Biochemist: The target is the molybdopterin synthase sulfur carrier subunit from Acidobacteriota.

Target sequence: MKVKVLFFGATADLTRKRQAEIEITEDAVAANVLEQIFAEFPSLVKHHDKKSLLFSINQEYSSGDEKIKEGDELAIFTAVSGG

Starting antibody Fv: VH: QVQLVQSGAEVKKPGSSVKVSCKASGGTLNRYYVHWVRQAPGQGLEWMGEILVGLGPTDYNQRFKGRVTITADESTSTAYMELSSLRSEDTAVYYCARTDTTRYGEGLAIWGQGTLVTVSS VL: DIVMTQTPLSLSVTPGQPASISCRSSQSLLLSDGNSPLHWYLQKPGQSPQLLIYEASNRFSGVPDRFSGSGSGTDFTLKISRVEAEDVGVYYCMQDLSVPITFGQGTKLEIK

This is the structural model for those sequences.
């Protein structure tokens, strides 16, 4: 199934994208999808930057345990304002 | 049904700042993507930045070198764009625009009426 | 930055005749689902821009069906099957694949 991934501020700078789409396995949770995103966009995590990243699912902050559905929209950004 | 109503025209001196407001009427900005776009006289459209209202992440066109700040007030459904260190070439109409839905990538469906900012000595 | 190049920059069309506007991006806009984040706007004289087409080919609500969009990747086209007097204005393409979000330079459509 496919999900949309948005990048803002520093994460957009690191990936050179505002949006992308990724194919994920059925029954994936947010943490699994994030690891796949890091694998597809390694610039996001080339050091210990994972701890500085926040993420949302359909405009709600995520703790990592949420089940991901077809057509969900993830956003990855830093705690500091982008730009 | 949703309308974006912007603050009125402004005349500013070089070196000052301007803050333009954009209020949603008949709807909300919360959970929507709000963009700011400007148009100098006789020229095309130039994207300035955006905010995801509610969660708060922003992005800016680096052409403005940190002179732009975009904020929002959820309680009043109002977005703001502040441009500092104004120059004569900043004379333009400034638009806010919102997506039709809370999903990204469906274009800028709803536009404010525009705010003319004139920078002159 | 992704550069969006429109051709022509200006065209004059007899009412009832078709018009075609090209938009080319400096990088592919293709997403893995086959969509391209490419949108078309019309700015009528003295007005704010209005959305016509989103994601290359989807007509926005209320837009007449004489407007259509096509293309993917780097080459996109907006077509007007029969130009009406109300279609006068400047047409812009826009990409939102990458930051900064960028517009084409505009295509002015006039009635001759």
């Amino acid at each position: 199934m496919k999900v949309k991934v948005l990048f803002f501020g520093a994460t957009a700078d690191l990936t050179r994208k505002r949006q992308a789409e990724i194919e994920i396995t059925e029954d994936a949770v947010a943490a699994n999808v994030l690891e796949q995103i890091f694998a597809e966009f390694p610039s996001l995590v080339k050091h210990h930057d994972k701890k500085s990243l926040l993420f949302s699912i359909n405009q709600e902050y995520s703790s990592g345990d949420e089940k991901i559905k077809e057509g969900d929209e993830l956003a990855i950004f830093t705690a500091v304002s982008g730009g | 049904q949703v309308q974006l109503v912007q603050s009125g025209a402004e005349v500013k001196k070089p070196g000052s700042s301007v803050k333009v407001s954009c209020k949603a009427s008949g709807g909300t900005l919360n959970r929507y993507y709000v963009h700011w776009v400007r148009q100098a006289p006789g020229q095309g459209l130039e994207w300035m930045g955006e905010i995801l209202v509610g969660l708060g992440p922003t992005d800016y066109n680096q052409r403005f070198k940190g002179r732009v700040t975009i904020t929002a007030d959820e309680s009043t459904s109002t977005a703001y764009m502040e441009l500092s260190s104004l120059r004569s070439e900043d004379t333009a109409v400034y638009y806010c625009a919102r997506t039709d839905t809370t999903r990204y990538g469906e274009g800028l469906a709803i536009w404010g009426q525009g705010t003319l900012v004139t920078v002159s000595s | 930055d992704i550069v969006m190049t429109q051709t022509p920059l200006s065209l004059s069309v007899t009412p009832g005749q078709p018009a075609s506007i090209s938009c080319r991006s400096s990088q592919s806009l293709l997403l893995s689902d086959g969509n391209s984040p490419l949108h078309w706007y019309l700015q009528k004289p003295g007005q704010s821009p209005q959305l016509l087409i989103y994601e290359a080919s989807n007509r926005f609500s209320g837009v007449p069906d004489r407007f259509s969009g096509s293309g993917s990747g780097t080459d996109f086209t907006l077509k007007i099957s029969r130009v009406e007097a109300e279609d006068v204005g400047v047409y812009y393409c826009m990409q939102d694949l990458s930051v900064p979000i960028t517009f084409g330079q505009g295509t002015k459509l006039e009635i001759k």

Structural biologist: All structures and binding changes here are computed predictions, not laboratory measurements.

Biochemist: Numbering each chain sequentially, what does heavy Tyr33Asp + light Leu97Phe do?

Structural biologist: It ranks far lower than the starting design, our template. Heavy Tyr33, in CDR-H1, lies against target Leu6 and Phe8 and hydrogen-bonds to Gln59 and Glu73. Light Leu97, in CDR-L3, pairs its backbone with target Arg18 and Gln19. Aspartate probably suits the hydrophobic patch poorly, but the candidate has no reliable pose, and either mutation could be responsible.

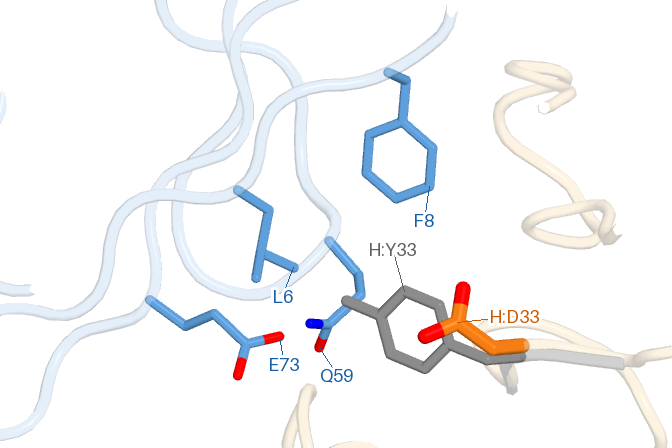
Heavy Tyr33Asp is overlaid on the template's pose, with the old side chain gray, the new one orange, and target Leu6, Phe8, Gln59 and Glu73 blue. Only one of the repeated predictions is pictured each time, with dashes for its possible hydrogen bonds; the text counts only contacts that most of the models share.

Biochemist: What about heavy Leu55Asp + Thr102Ser?

Structural biologist: By the score it is far inferior, and its placement is uncertain. Heavy Leu55, in CDR-H2, rests on target Gln59, Tyr61 and Phe77. Heavy Thr102, in CDR-H3, bonds to target Gln59 through its backbone, which serine could also do, so I suspect the charge introduced beside the aromatic rings.

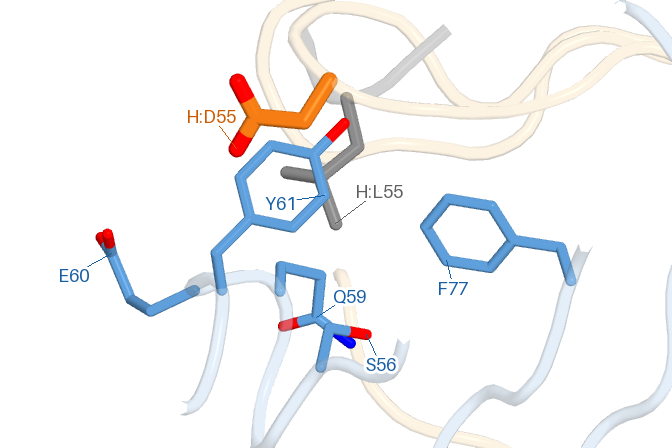
Heavy Leu55Asp is overlaid on the template's pose near target Gln59, Tyr61 and Phe77.

Biochemist: And heavy Arg31Glu + Leu55Thr?

Structural biologist: This ranks far lower too, with no dependable pose. Heavy Arg31, in CDR-H1, forms a salt bridge with target Glu60, which glutamate would probably repel. Threonine also offers target Tyr61 and Phe77 less hydrophobic surface. The two effects cannot be separated.

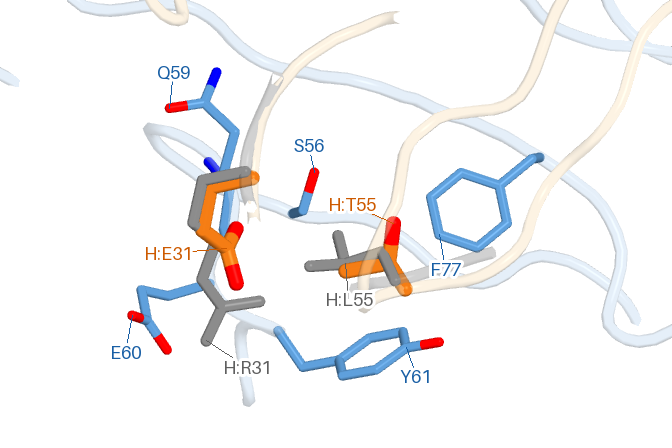
Heavy Arg31Glu + Leu55Thr is overlaid on the template's pose near target Glu60, Tyr61 and Phe77.

Biochemist: How does heavy Arg103Gln fare?

Structural biologist: It is far inferior by the score. This CDR-H3 arginine hydrogen-bonds to the backbone of target Gly71. Shorter, neutral glutamine may lack the necessary reach or charge, though there is no trustworthy pose to check.

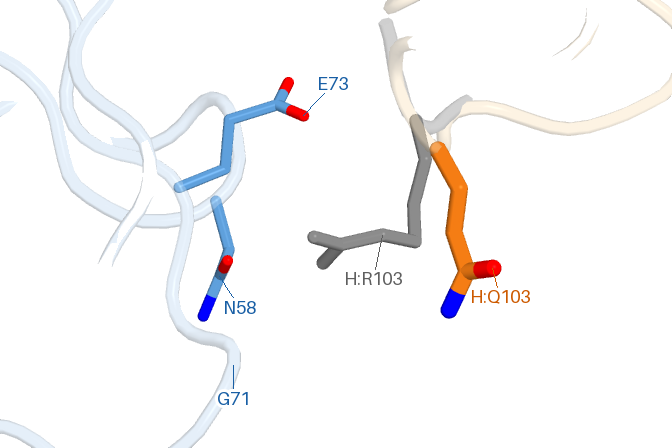
Heavy Arg103Gln is overlaid on the template's pose near target Asn58, Gly71 and Glu73.

Biochemist: What happens with heavy Gly105Leu?

Structural biologist: The candidate ranks lower. Glycine only grazes target Lys4 and Gln19, whereas leucine settles against Gln19. However, heavy Tyr33 loses its bond to target Glu73, and heavy Asp59 its salt bridge with target Arg18. The added bulk may shift the surrounding interface.

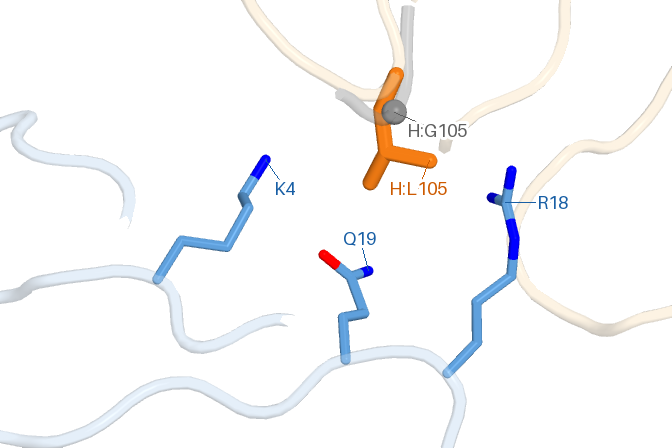
Heavy Gly105Leu is shown with target Lys4, Arg18 and Gln19.

Biochemist: And next door, heavy Tyr104Ala?

Structural biologist: That ranks higher and becomes the template. Tyrosine touches target Leu6 and Arg18 and hydrogen-bonds to Lys4, Arg18 and Glu73. Alanine keeps just the Leu6 contact and the backbone bond to Glu73. Heavy Glu50 and Leu52 now reach target Phe8, and light Asp96 meets target Arg18, although heavy Asp59 loses that arginine. Removing the ring may let neighboring loops fit better.

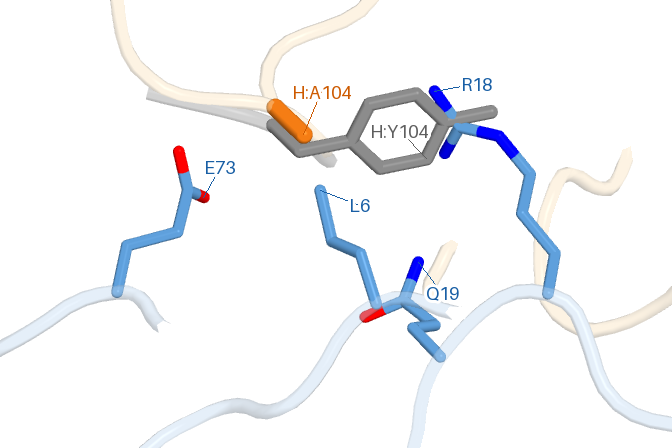
Heavy Tyr104Ala is shown with target Leu6, Arg18 and Glu73.

Biochemist: What of heavy Leu55Phe + light Pro37Asp?

Structural biologist: It ranks far below the new template. Phenylalanine keeps leucine's partners and adds target Ser56 and Glu60, while light residue 37, in CDR-L1, trades packing against target Gln19 for a hydrogen bond. The recently gained contacts with target Phe8 and Arg18 disappear, which may outweigh the additions.

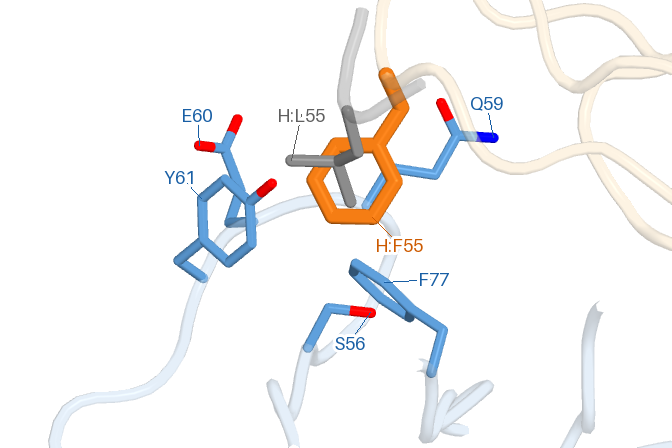
Heavy Leu55Phe appears beside target Ser56, Gln59, Glu60, Tyr61 and Phe77.

Biochemist: How about heavy Asp59Phe + light Leu97Gly?

Structural biologist: The pair is far inferior by the score. Heavy Asp59, in CDR-H2, touches target Phe8 and bonds to the Gly9 backbone; phenylalanine leans on target Ala12 instead. Light Gly97 loses the backbone pairing with target Arg18 and Gln19, perhaps because glycine is so flexible. Either loss could matter.

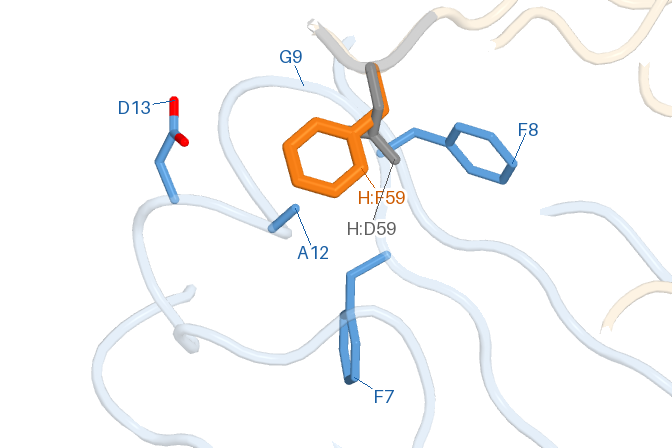
Heavy Asp59Phe appears beside target Phe8, Gly9 and Ala12.

Biochemist: And heavy Arg31Gln + Pro57Trp?

Structural biologist: It ranks far lower and cannot be placed confidently. Glutamine cannot keep the salt bridge to target Glu60, and tryptophan may be too large where heavy Pro57, in CDR-H2, meets target Phe8 and Phe77.

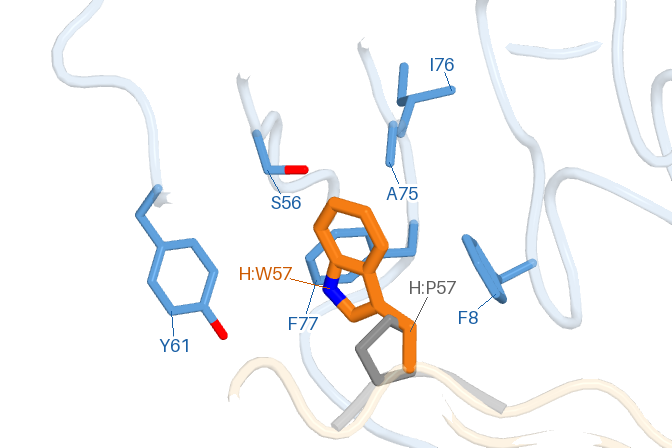
Heavy Pro57Trp is overlaid on the template's pose near target Phe8, Tyr61 and Phe77.

Biochemist: What comes of heavy Gly105Ser + light Leu31Phe?

Structural biologist: This candidate is superior by the score, so both mutations enter the template. Serine hydrogen-bonds to target Lys4, which also gains a salt bridge with light Glu55. In CDR-L1, light Leu31 touches only target Glu21, while phenylalanine covers Gln19 too. A small polar residue may suit heavy 105 better than leucine, but neither mutation is tested alone.

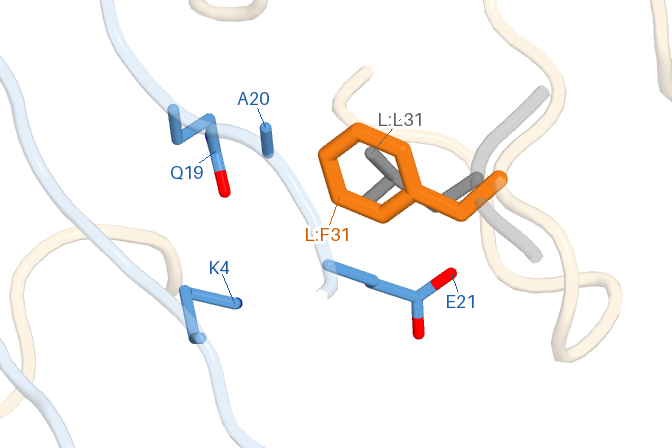
Light Leu31Phe is shown with target Lys4, Gln19 and Glu21.

Biochemist: Where does heavy Tyr33Phe + light Ser36Asn land?

Structural biologist: It ranks lower. Without its hydroxyl, heavy residue 33 touches target Leu6 and Phe8 but cannot bond to Glu73. Both new links to target Lys4 also vanish. Light residue 36 makes no consistent contact either way, so the hydroxyl is my likelier explanation.

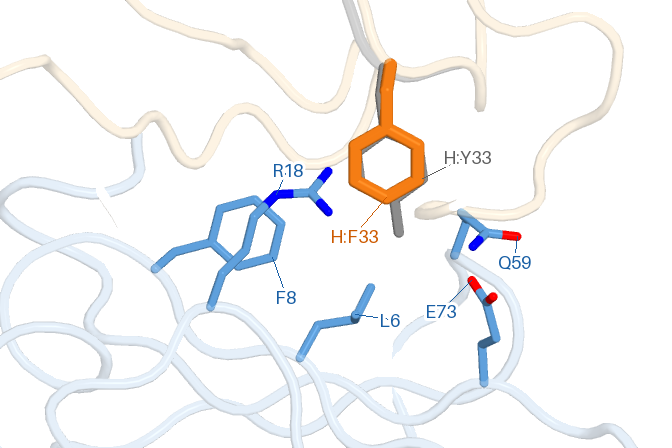
Heavy Tyr33Phe is shown with target Leu6, Phe8 and Glu73.

Biochemist: And heavy Asp59Met + Thr102Asn?

Structural biologist: By the score, it is inferior. Methionine spreads over target Phe8, Ala12 and Arg18 but gives up the Gly9 hydrogen bond. Asparagine keeps the backbone bond to target Gln59 and adds packing there. The extra contact apparently does not repay the lost polar interactions, which include light Ser98's bond to target Arg16.

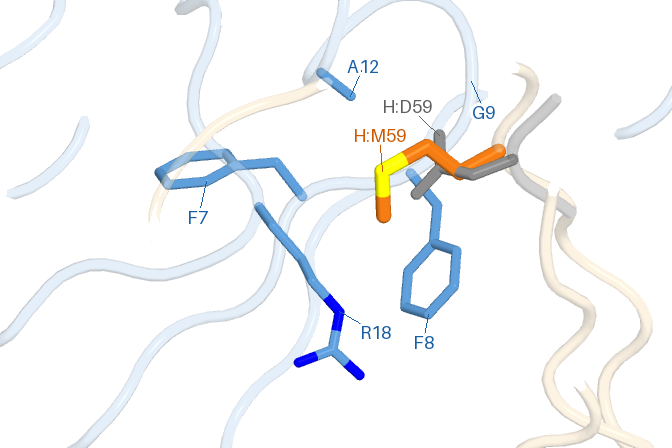
Heavy Asp59Met appears beside target Phe8, Gly9, Ala12 and Arg18.

Biochemist: What does heavy Pro57Leu + Thr58Leu do?

Structural biologist: It ranks higher and takes over as the template. The partners are unchanged: heavy 57 lies against target Phe8 and Phe77, and heavy 58 pairs backbones with target Gly9. Elsewhere, target Glu73 exchanges its bond with heavy Tyr33 for a salt bridge with heavy Arg103, and heavy Leu55 leaves target Phe77. Replacing proline may relax the loop, but the contacts do not clearly explain the gain.

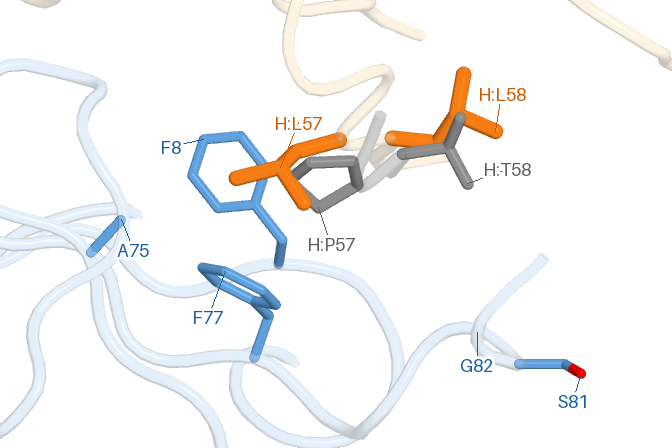
Heavy Pro57Leu + Thr58Leu is shown with target Phe8, Ala75 and Phe77.

Biochemist: How does heavy Asp59Val compare?

Structural biologist: It ranks far lower, without a reliable pose. Valine's side chain cannot hydrogen-bond to target Gly9, and neither can phenylalanine's or methionine's. This isolated mutation strengthens the inference that aspartate's polar contact matters.

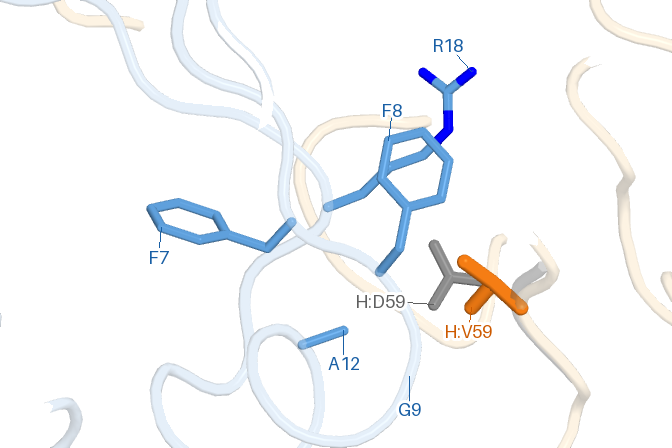
Heavy Asp59Val is overlaid on the template's pose near target Phe8, Gly9 and Arg18.

Biochemist: And light Ser98Tyr?

Structural biologist: It ranks about level, so the template stays. In CDR-L3, serine's bond to the target Arg16 backbone gives way to tyrosine resting on Lys17, and heavy Gln62 gains a bond to target Asp13. These changes seem to cancel.

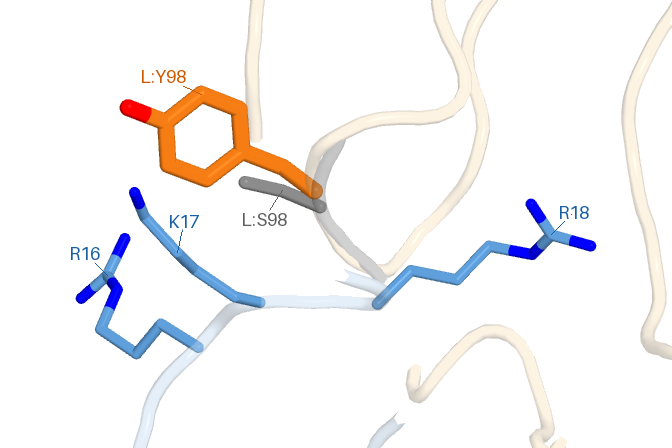
Light Ser98Tyr appears beside target Arg16, Lys17 and Arg18.

Biochemist: Which design ranks highest overall?

Structural biologist: The one carrying heavy Pro57Leu + Thr58Leu + Tyr104Ala + Gly105Ser and light Leu31Phe. It ranks far higher than the start, with a confidently predicted interface.

Its sequence: VH: QVQLVQSGAEVKKPGSSVKVSCKASGGTLNRYYVHWVRQAPGQGLEWMGEILVGLGLLDYNQRFKGRVTITADESTSTAYMELSSLRSEDTAVYYCARTDTTRASEGLAIWGQGTLVTVSS VL: DIVMTQTPLSLSVTPGQPASISCRSSQSLLFSDGNSPLHWYLQKPGQSPQLLIYEASNRFSGVPDRFSGSGSGTDFTLKISRVEAEDVGVYYCMQDLSVPITFGQGTKLEIK

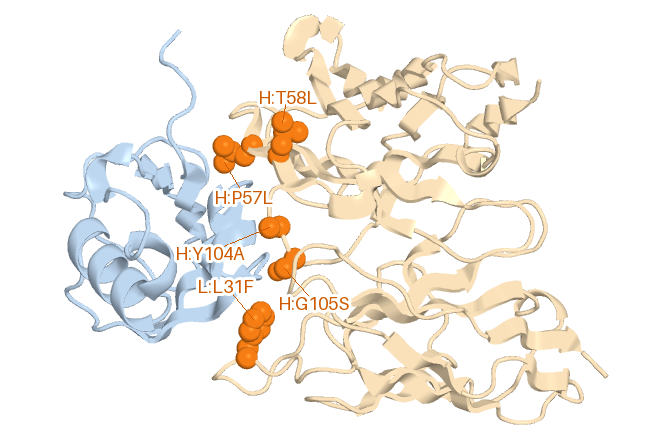
The final complex shows the target in pale blue, the binder in pale orange and the mutated side chains as orange spheres.

Biochemist: So what does this target want from a binder?

Structural biologist: The predictions favor covering target Phe8, Tyr61 and Phe77 with heavy Tyr33 and medium-sized hydrophobic residues, here leucines, at heavy 55 and 57. Around that patch, they favor heavy Asp59 for the target Gly9 backbone, and heavy Arg31 and Arg103 for target Glu60 and Glu73. Target Arg18 takes acidic partners, heavy Glu50 and light Asp96, while light Leu97 supplies backbone pairing. Heavy 104 does better small, and serine at heavy 105 is favored together with phenylalanine at light 31, facing target Lys4, Gln19 and Glu21. Light 98 tolerates serine or tyrosine.

The predictions argue against hydrophobic replacements at heavy 59, glutamine at heavy 103 and bulk at heavy 105. Paired mutations suggest, less firmly, that you should also avoid replacing heavy Arg31, heavy Tyr33, heavy Leu55 or light Leu97, or putting tryptophan at heavy 57.